# Substitutions in an antibody Fv modelled against a LuxR family regulator

The target, a LuxR family transcriptional regulator from Pseudomonadota: MKWLSSTLVAISLALAGPAYSEPIGHSGLIGKWAVDVSRLPIPAEVRPKSVSVTFAEAEGGRLFTRVEVVDPNGAVLYAESVAELNGTPVVVKGNLEADTAAVSMPAPGVLVMQLSRAGVPGSTRIYTVAADRKSMTETAANFGEDGRPVMRTHQFSRVQ

The starting Fv: VH: EVQLVESGGGLVQPGGSLRLSCAASGFTISNYYMTWVRQAPGKGLEWIGYILPNGDIAYYASWAKSRSTISRDTSKNTVYLQMGSLRAEDMAVYYCARLQVWVYVYIDAWGQGTTVTVSS VL: AIRMTQSPSSFSASTGDRVTITCQASESIGKDLSWYQQKPGKAPKLLIYYADRLRSGVPSRFSGSGSGTDFTLTISSLQPEDFATYYCAQGYGWYFPSIVFGGGTKVEIK

The two are predicted to dock like this:
């Protein structure tokens, strides 16, 4: 019974406290962000030509998120969603790994995104905008098969 | 129990084609990246390609790209490899495998393989 | 492109020996490295992921270490069932996962 263990971790409810009341545009998150794909440790035949993340304000104070990957052949893969900042799960449209996301913004410039696919937990992604608002760190977190924590970071630069 | 069972190997002629199947049990293939890896006699492991969990999108090693197709049938929980224009160098054991990808990438399950022999 | 170089390509050892196998990446790969064991006529099996995390059910005599470009698989006291070929592989995942194998290291009985 998963709900019993989830209720013992009431910390998630505290993280879903009052929504960030100012427009998302004041967070430093809004805009387009890209990674330098030439520095990724990926063989050339599967290395994407580009990877970008766009954050934009949607109606009702919701967040629009679009991840866009241009594959080695020029085809576009994407994931996009429109979500309230209160942790309510939404459908992720597109053809990347996740089909469900929930987001919250516990502080200006910090976005927490919980991902899953087909009811199976995926990674947690945390986006942290640097003080200069020109760079952003994505921290991906999950657990290995043995239950031990695993984490990875990627650096983005603002394009827009 | 996670199992992968490859089939469809055997003797093929040069210039011919292979069609391999990988039946999965103990998990749902549409939740994972599935990959094919081959091994020529006395040689190392050679990656062929993988198929994404949410569609019929697949990616291939550059040597395999022009003559290989990886596909699946989710209703049969089965992944396929088709490869044409076969040559003697394609003689190998072909393995189906499951990738873990969320943060780190590694193969956490392998089939026992199916052998393809190319006669000259 | 990432290339994985294993050394030695083969060697002979006796039961009870401490065995060390090296894997070198052509570029820094952090800890994105896994180790596989393959016995003759069998499929490979995963021993270690994330450079040093032992898979459940793998004996504790196996260990991995390293980061960046230089990685080591160690068998602290070689057992009869450990005579096999060992492969390292770089595995990178972020929207576009990839895997690149080393050439293998064959451990033969002396």

The site spans several target strands and their loops. Light-chain CDR3 lies against a largely nonpolar surface around V35, V51, V67 and V69. Heavy-chain CDR2 meets D71, L77, N95 and R117, while heavy-chain CDR3 and light-chain CDR2 reach the stretch from N142 to R152.

All structures and binding effects here are computed, not measured. Numbering is sequential along each chain. Each step is compared with the parent sequence, the best design up to that point.

## Light-chain CDR3

Step 1 combines light-chain F96G and S98D. F96 rests against target V46, P48, V69, D71, P72 and L77, and S98 against P43. Predicted affinity decreases sharply, and no reliable binding mode emerges. Removing a ring and adding a charge beside proline could both be costly, but their effects cannot be separated.

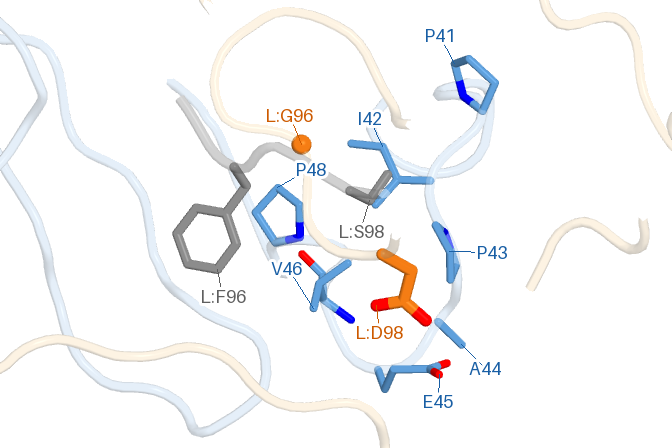
Light-chain F96G and S98D overlaid on the parent pose near target P43, V46 and P48, with old side chains gray, new ones orange and target residues blue. Each close-up shows one of several predicted models, with close polar atoms joined by dashes; the discussion ignores those that don't recur across predictions.

Step 2 pairs light-chain W94Q with F96K. W94 contacts target V35, L40, V51 and F156 and hydrogen-bonds to E138 and H154, while F96 sits as described above. The modelled interaction gets much weaker, again without a dependable pose. Polar side chains are probably poor replacements for two rings on this nonpolar surface.

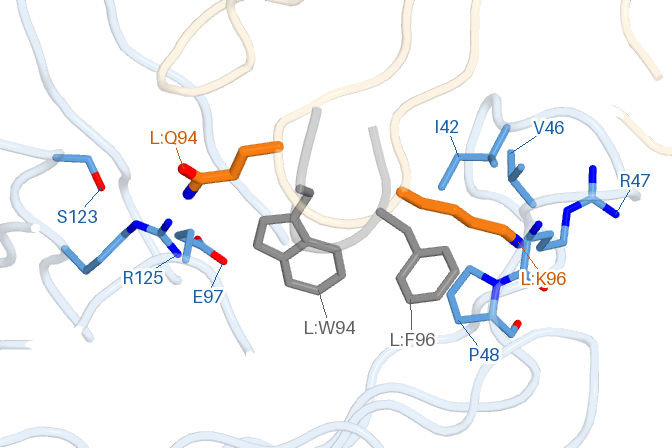
Light-chain W94Q and F96K overlaid on the parent pose near target I42, V46, P48 and R125.

Step 3, light-chain Y92R, replaces a tyrosine that touches target P41, I42 and R152 and hydrogen-bonds to H154. The variant is predicted to bind worse. Arginine still reaches P41 and R152 but loses I42 and the H154 bond, and repulsion from R152 probably adds to the cost.

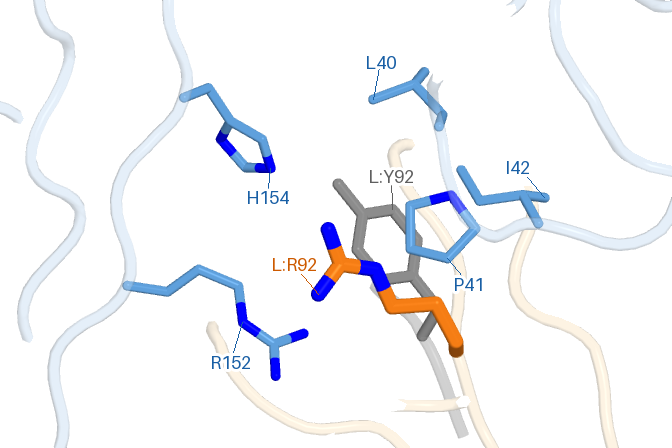
Light-chain Y92R with target P41, I42, R152 and H154.

## The CDR2 loops

Step 4 makes heavy-chain Y50R and light-chain Y50N, whose tyrosines only graze target V46 and M151, respectively. Predicted affinity is essentially unchanged. The arginine finds no lasting partner and the asparagine brushes V150, suggesting that both positions are peripheral.

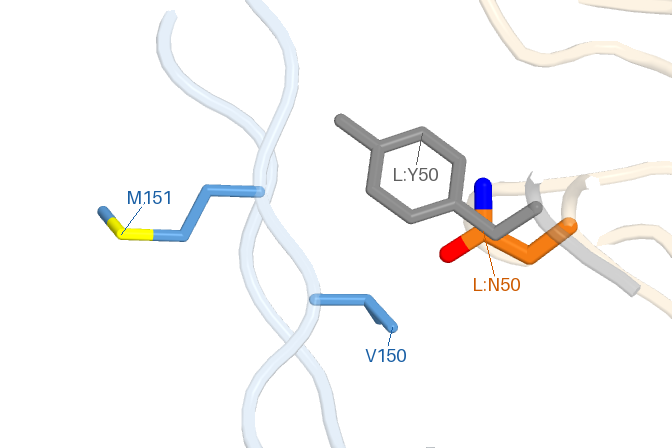
Light-chain Y50N with target V150 and M151.

Step 5 is heavy-chain Y59D. The tyrosine hydrogen-bonds to target D71 and lies against L77. Predicted affinity is lower. Aspartate loses those contacts and places a negative charge beside D71, a likely source of repulsion.

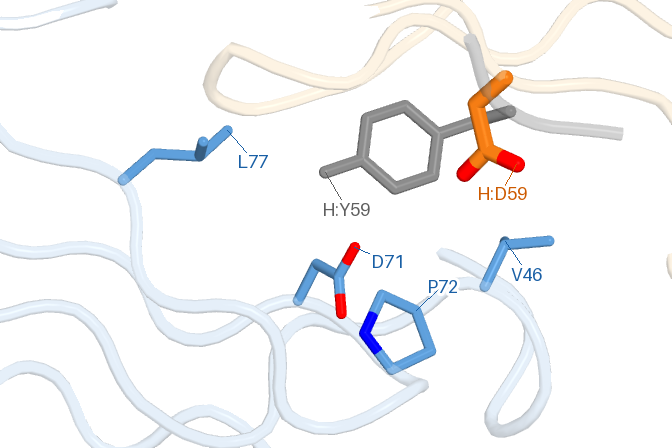
Heavy-chain Y59D with target D71, P72 and L77.

## Both CDR3 loops and their surroundings

Step 6 introduces heavy-chain Y104T, where the ring rests on target V150. The variant comes out ahead in the prediction and becomes the parent sequence. Threonine only skims R152, but heavy-chain W102 moves from target E97, A98 and G122 to G144 and V150. The smaller side chain may make room for this rearrangement.

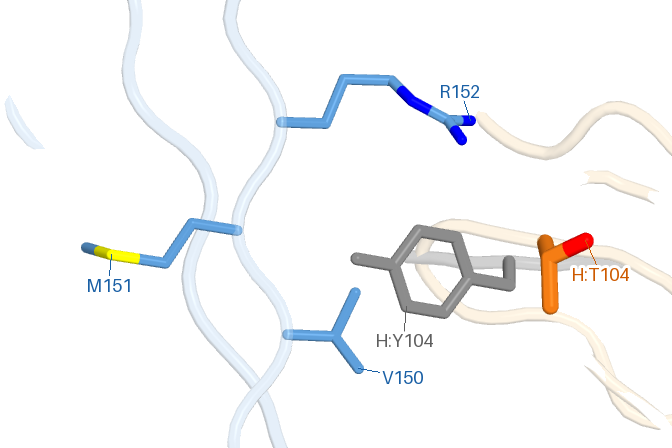
Heavy-chain Y104T with target V150, M151 and R152.

Step 7 joins heavy-chain S30G to light-chain F96G. The S30 backbone hydrogen-bonds to target R117, and F96 now lies against L40, I42, P48 and V51. The modelled interaction gets weaker. Both glycines make only glancing contact, and heavy-chain W102 returns toward target E97. Lost ring packing is a plausible cause, although neither substitution is tested alone.

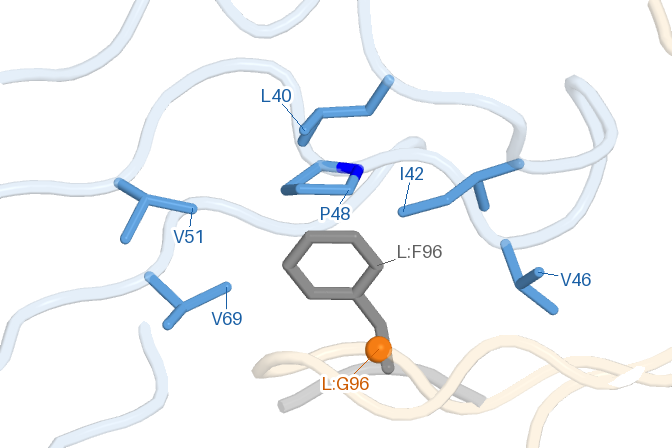
Light-chain F96G with target L40, I42, P48 and V51.

Step 8, light-chain Y95F, removes one hydroxyl. The tyrosine contacts target V51, V67, V69, L96 and E97 and hydrogen-bonds to R125. Predicted affinity decreases. Phenylalanine keeps the nonpolar contacts but loses E97 and the R125 bond, so the hydroxyl appears to matter. Heavy-chain W102 also drifts back toward target E97.

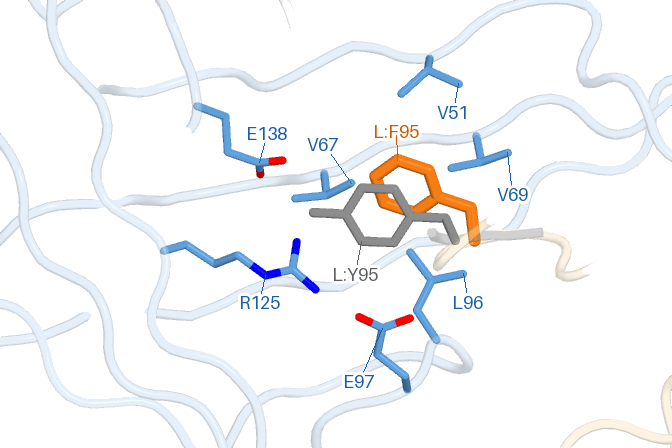
Light-chain Y95F with target V51, V67, V69, E97 and R125.

Step 9 combines heavy-chain Y50W and N54G. Y50 now touches target V46, while N54 contacts N95 and R117 and hydrogen-bonds to the L96 backbone. The pair comes out behind in the prediction. Tryptophan makes no persistent contact and glycine scarcely reaches R117, so either loss could be responsible.

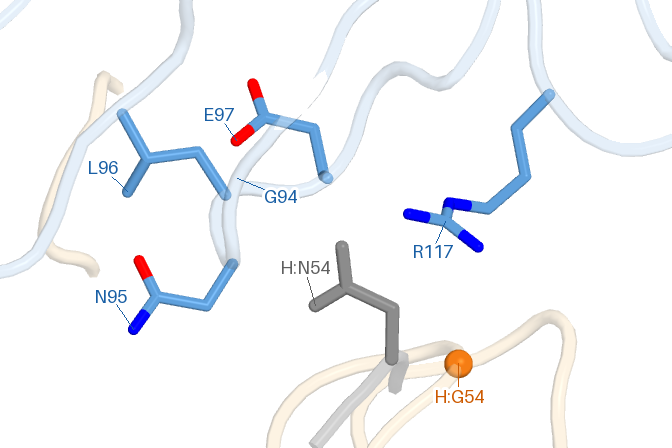
Heavy-chain N54G with target N95, L96 and R117.

Step 10 makes heavy-chain Y59R and D108P. Y59 hydrogen-bonds to target D71, and D108 sits near the like-charged E145. The prediction stays about level. Arginine grazes L77 without bonding to D71, and proline brushes E145. Relieved repulsion may offset the lost bond, or the charge introduced in step 5 may matter more than that bond does.

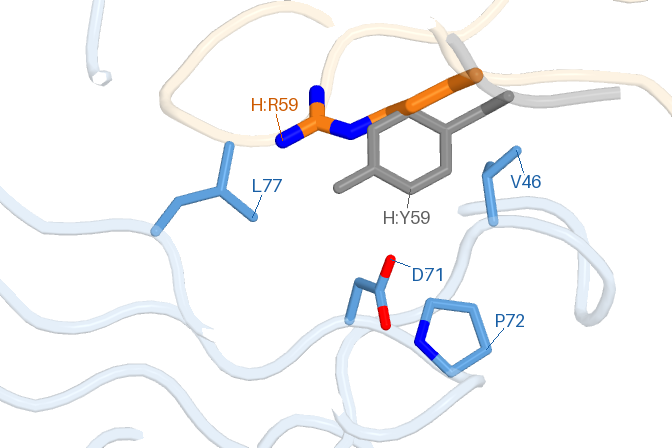
Heavy-chain Y59R with target D71, P72 and L77.

Step 11 is light-chain P97V, at a proline in marginal contact with target V46. Predicted affinity hardly moves. Valine touches V46 just as lightly, consistent with a minor direct role for this side chain.

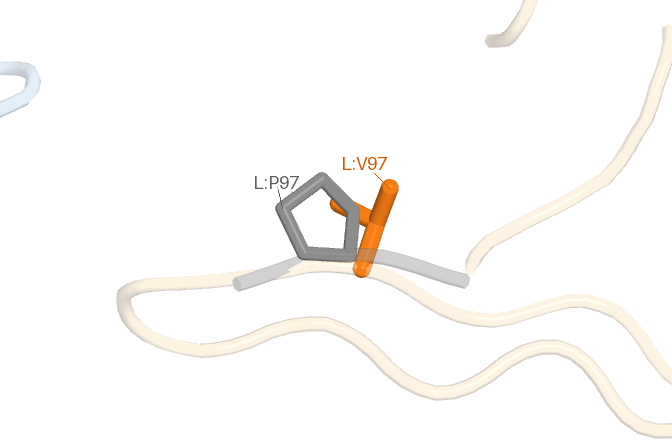
Light-chain P97V, with no target residue close enough to be drawn.

Step 12 introduces heavy-chain V103G. The valine contacts target V150 and R152, and its backbone hydrogen-bonds to R152. The variant is predicted to bind about as well as the parent sequence. Glycine gives up the packing but keeps the hydrogen bond, suggesting that the backbone matters more here than the valine side chain.

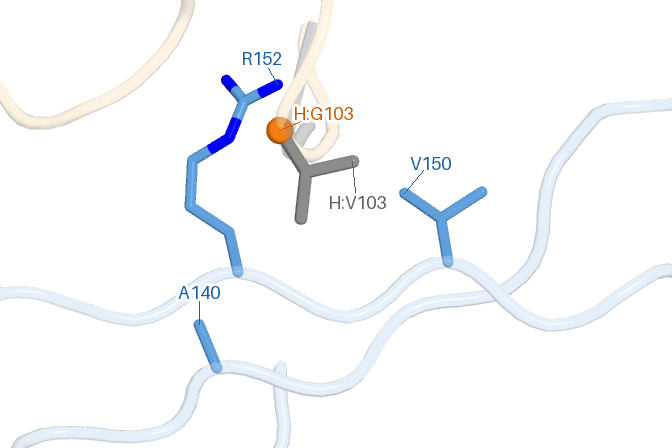
Heavy-chain V103G with target A140, V150 and R152.

Step 13, heavy-chain T104K, replaces the threonine that skims target R152. Predicted affinity is lower. Lysine gains contact with V150 and a bond to the M151 backbone, but brings positive charge near R152, and heavy-chain W102 leaves target G144 and V150. Like the original tyrosine, lysine may crowd out the tryptophan.

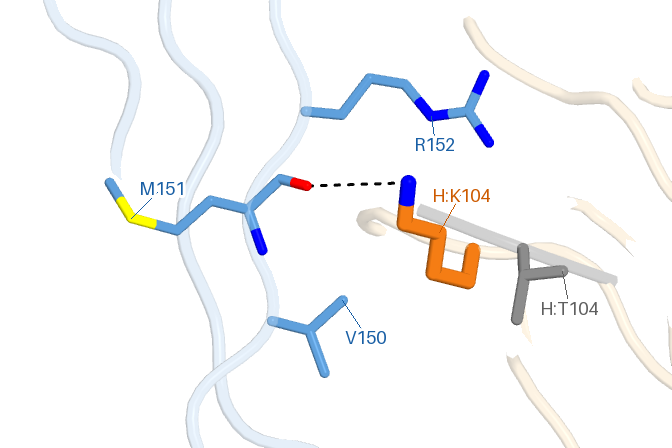
Heavy-chain T104K with target V150, M151 and R152.

## Heavy-chain CDR2 and the CDR3 loops

Step 14 pairs heavy-chain N54Q with V103P. N54 contacts target N95 and R117 and bonds to the L96 backbone, while V103 rests on V150 and bonds to R152. Predicted affinity increases, and both substitutions are carried forward. Glutamine keeps the packing without the L96 bond, and proline retains V150 and the R152 bond. Heavy-chain W102 gains target A140, A141 and a bond to the F143 backbone, perhaps because proline stiffens the loop.

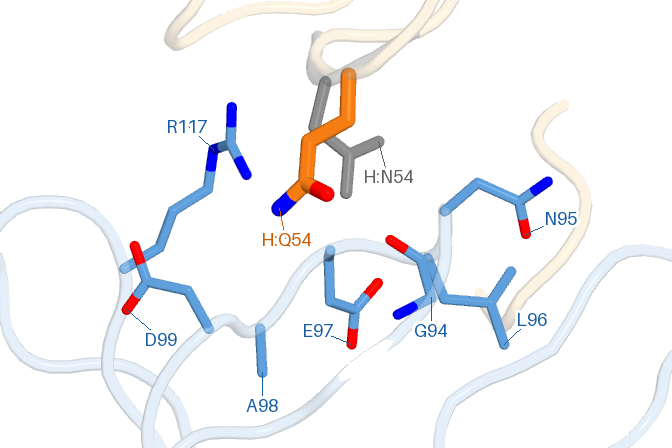
Heavy-chain N54Q with target N95, L96 and R117.

Step 15 is the reversion heavy-chain Q54N, where glutamine touches target N95 and R117. The modelled interaction is about as strong as before, and Q54 stays. Asparagine restores the L96 bond to no clear benefit, which points to V103P as the main source of the gain in step 14.

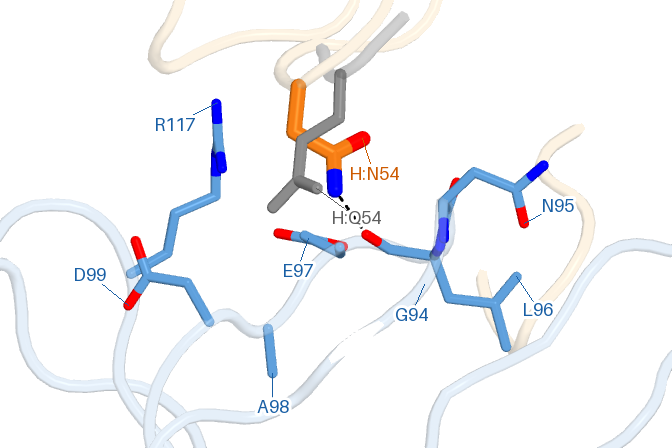
Heavy-chain Q54N with target N95, L96 and R117.

Step 16 combines heavy-chain L52F and light-chain F96L, whose original residues touch target L77 and P48, respectively. Predicted affinity shows no clear change. Both contacts persist and the new leucine also reaches D71, so these positions appear to tolerate an exchange of bulky nonpolar side chains, at least together.

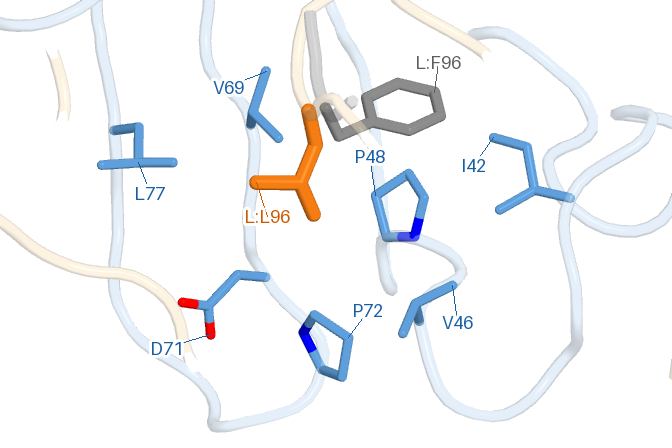
Light-chain F96L with target V46, P48, V69 and D71.

Step 17 makes heavy-chain Q100R and light-chain P97A, neither of which replaces a lasting target contact. The variant is predicted to bind better and becomes the parent sequence. Arginine brushes target E145 and alanine V46. Heavy-chain Q54 gains a bond to the target N95 backbone, and light-chain Y95 gains contact with E97. Attraction to E145 or a relaxed light-chain loop could contribute, but these contacts do not establish which substitution helps.

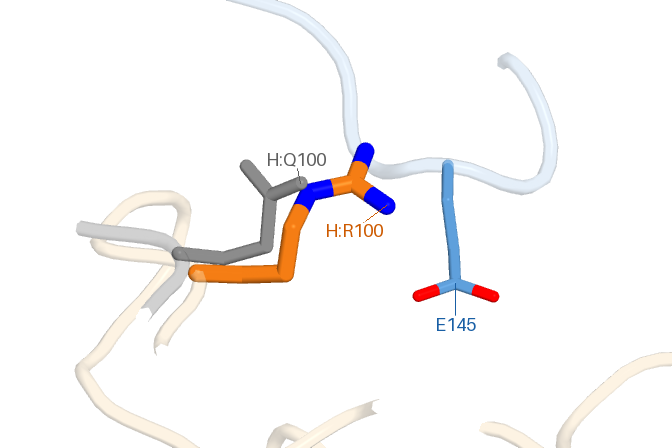
Heavy-chain Q100R with target E145.

## The resulting interface

The best design carries heavy-chain N54Q, Q100R, V103P and Y104T with light-chain P97A. Its modelled pose is well defined, and its predicted affinity is much higher than that of the starting Fv.

Its sequence: VH: EVQLVESGGGLVQPGGSLRLSCAASGFTISNYYMTWVRQAPGKGLEWIGYILPQGDIAYYASWAKSRSTISRDTSKNTVYLQMGSLRAEDMAVYYCARLRVWPTVYIDAWGQGTTVTVSS VL: AIRMTQSPSSFSASTGDRVTITCQASESIGKDLSWYQQKPGKAPKLLIYYADRLRSGVPSRFSGSGSGTDFTLTISSLQPEDFATYYCAQGYGWYFASIVFGGGTKVEIK

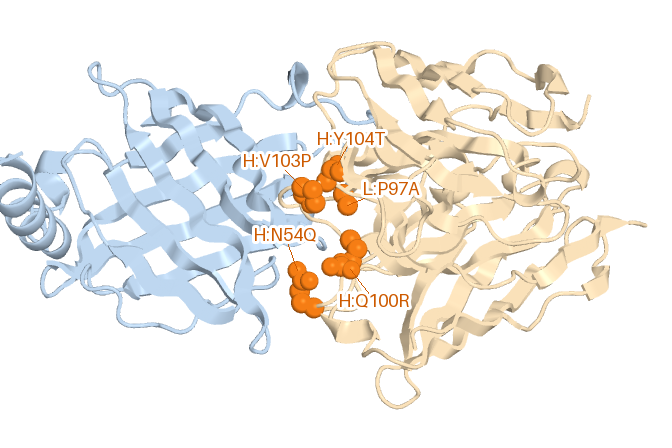
The whole final complex, with the target pale blue, the binder pale orange and side chains that differ from the start as orange spheres.

The predictions favor an aromatic core in light-chain CDR3: Y92 by target P41 and H154, W94 against V35, V51 and F156, and Y95 with its hydroxyl reaching R125 and E138. Light-chain position 96 appears to need nonpolar bulk. Light-chain D32, R53 and R55 form salt bridges with target R152, D146 and E145, respectively, although these positions are not varied.

In the heavy chain, the predictions favor a small, neutral residue at 104 and proline at 103, with W102 lying against target A140 to N142 and V150. Either amide side chain suits position 54, and Y59 complements target D71. Heavy-chain R100 and light-chain A97 are supported only as a pair.

The predictions disfavor added positive charge beside target R152, negative charge beside D71, and stripping the light-chain CDR3 rings down to glycine or polar side chains.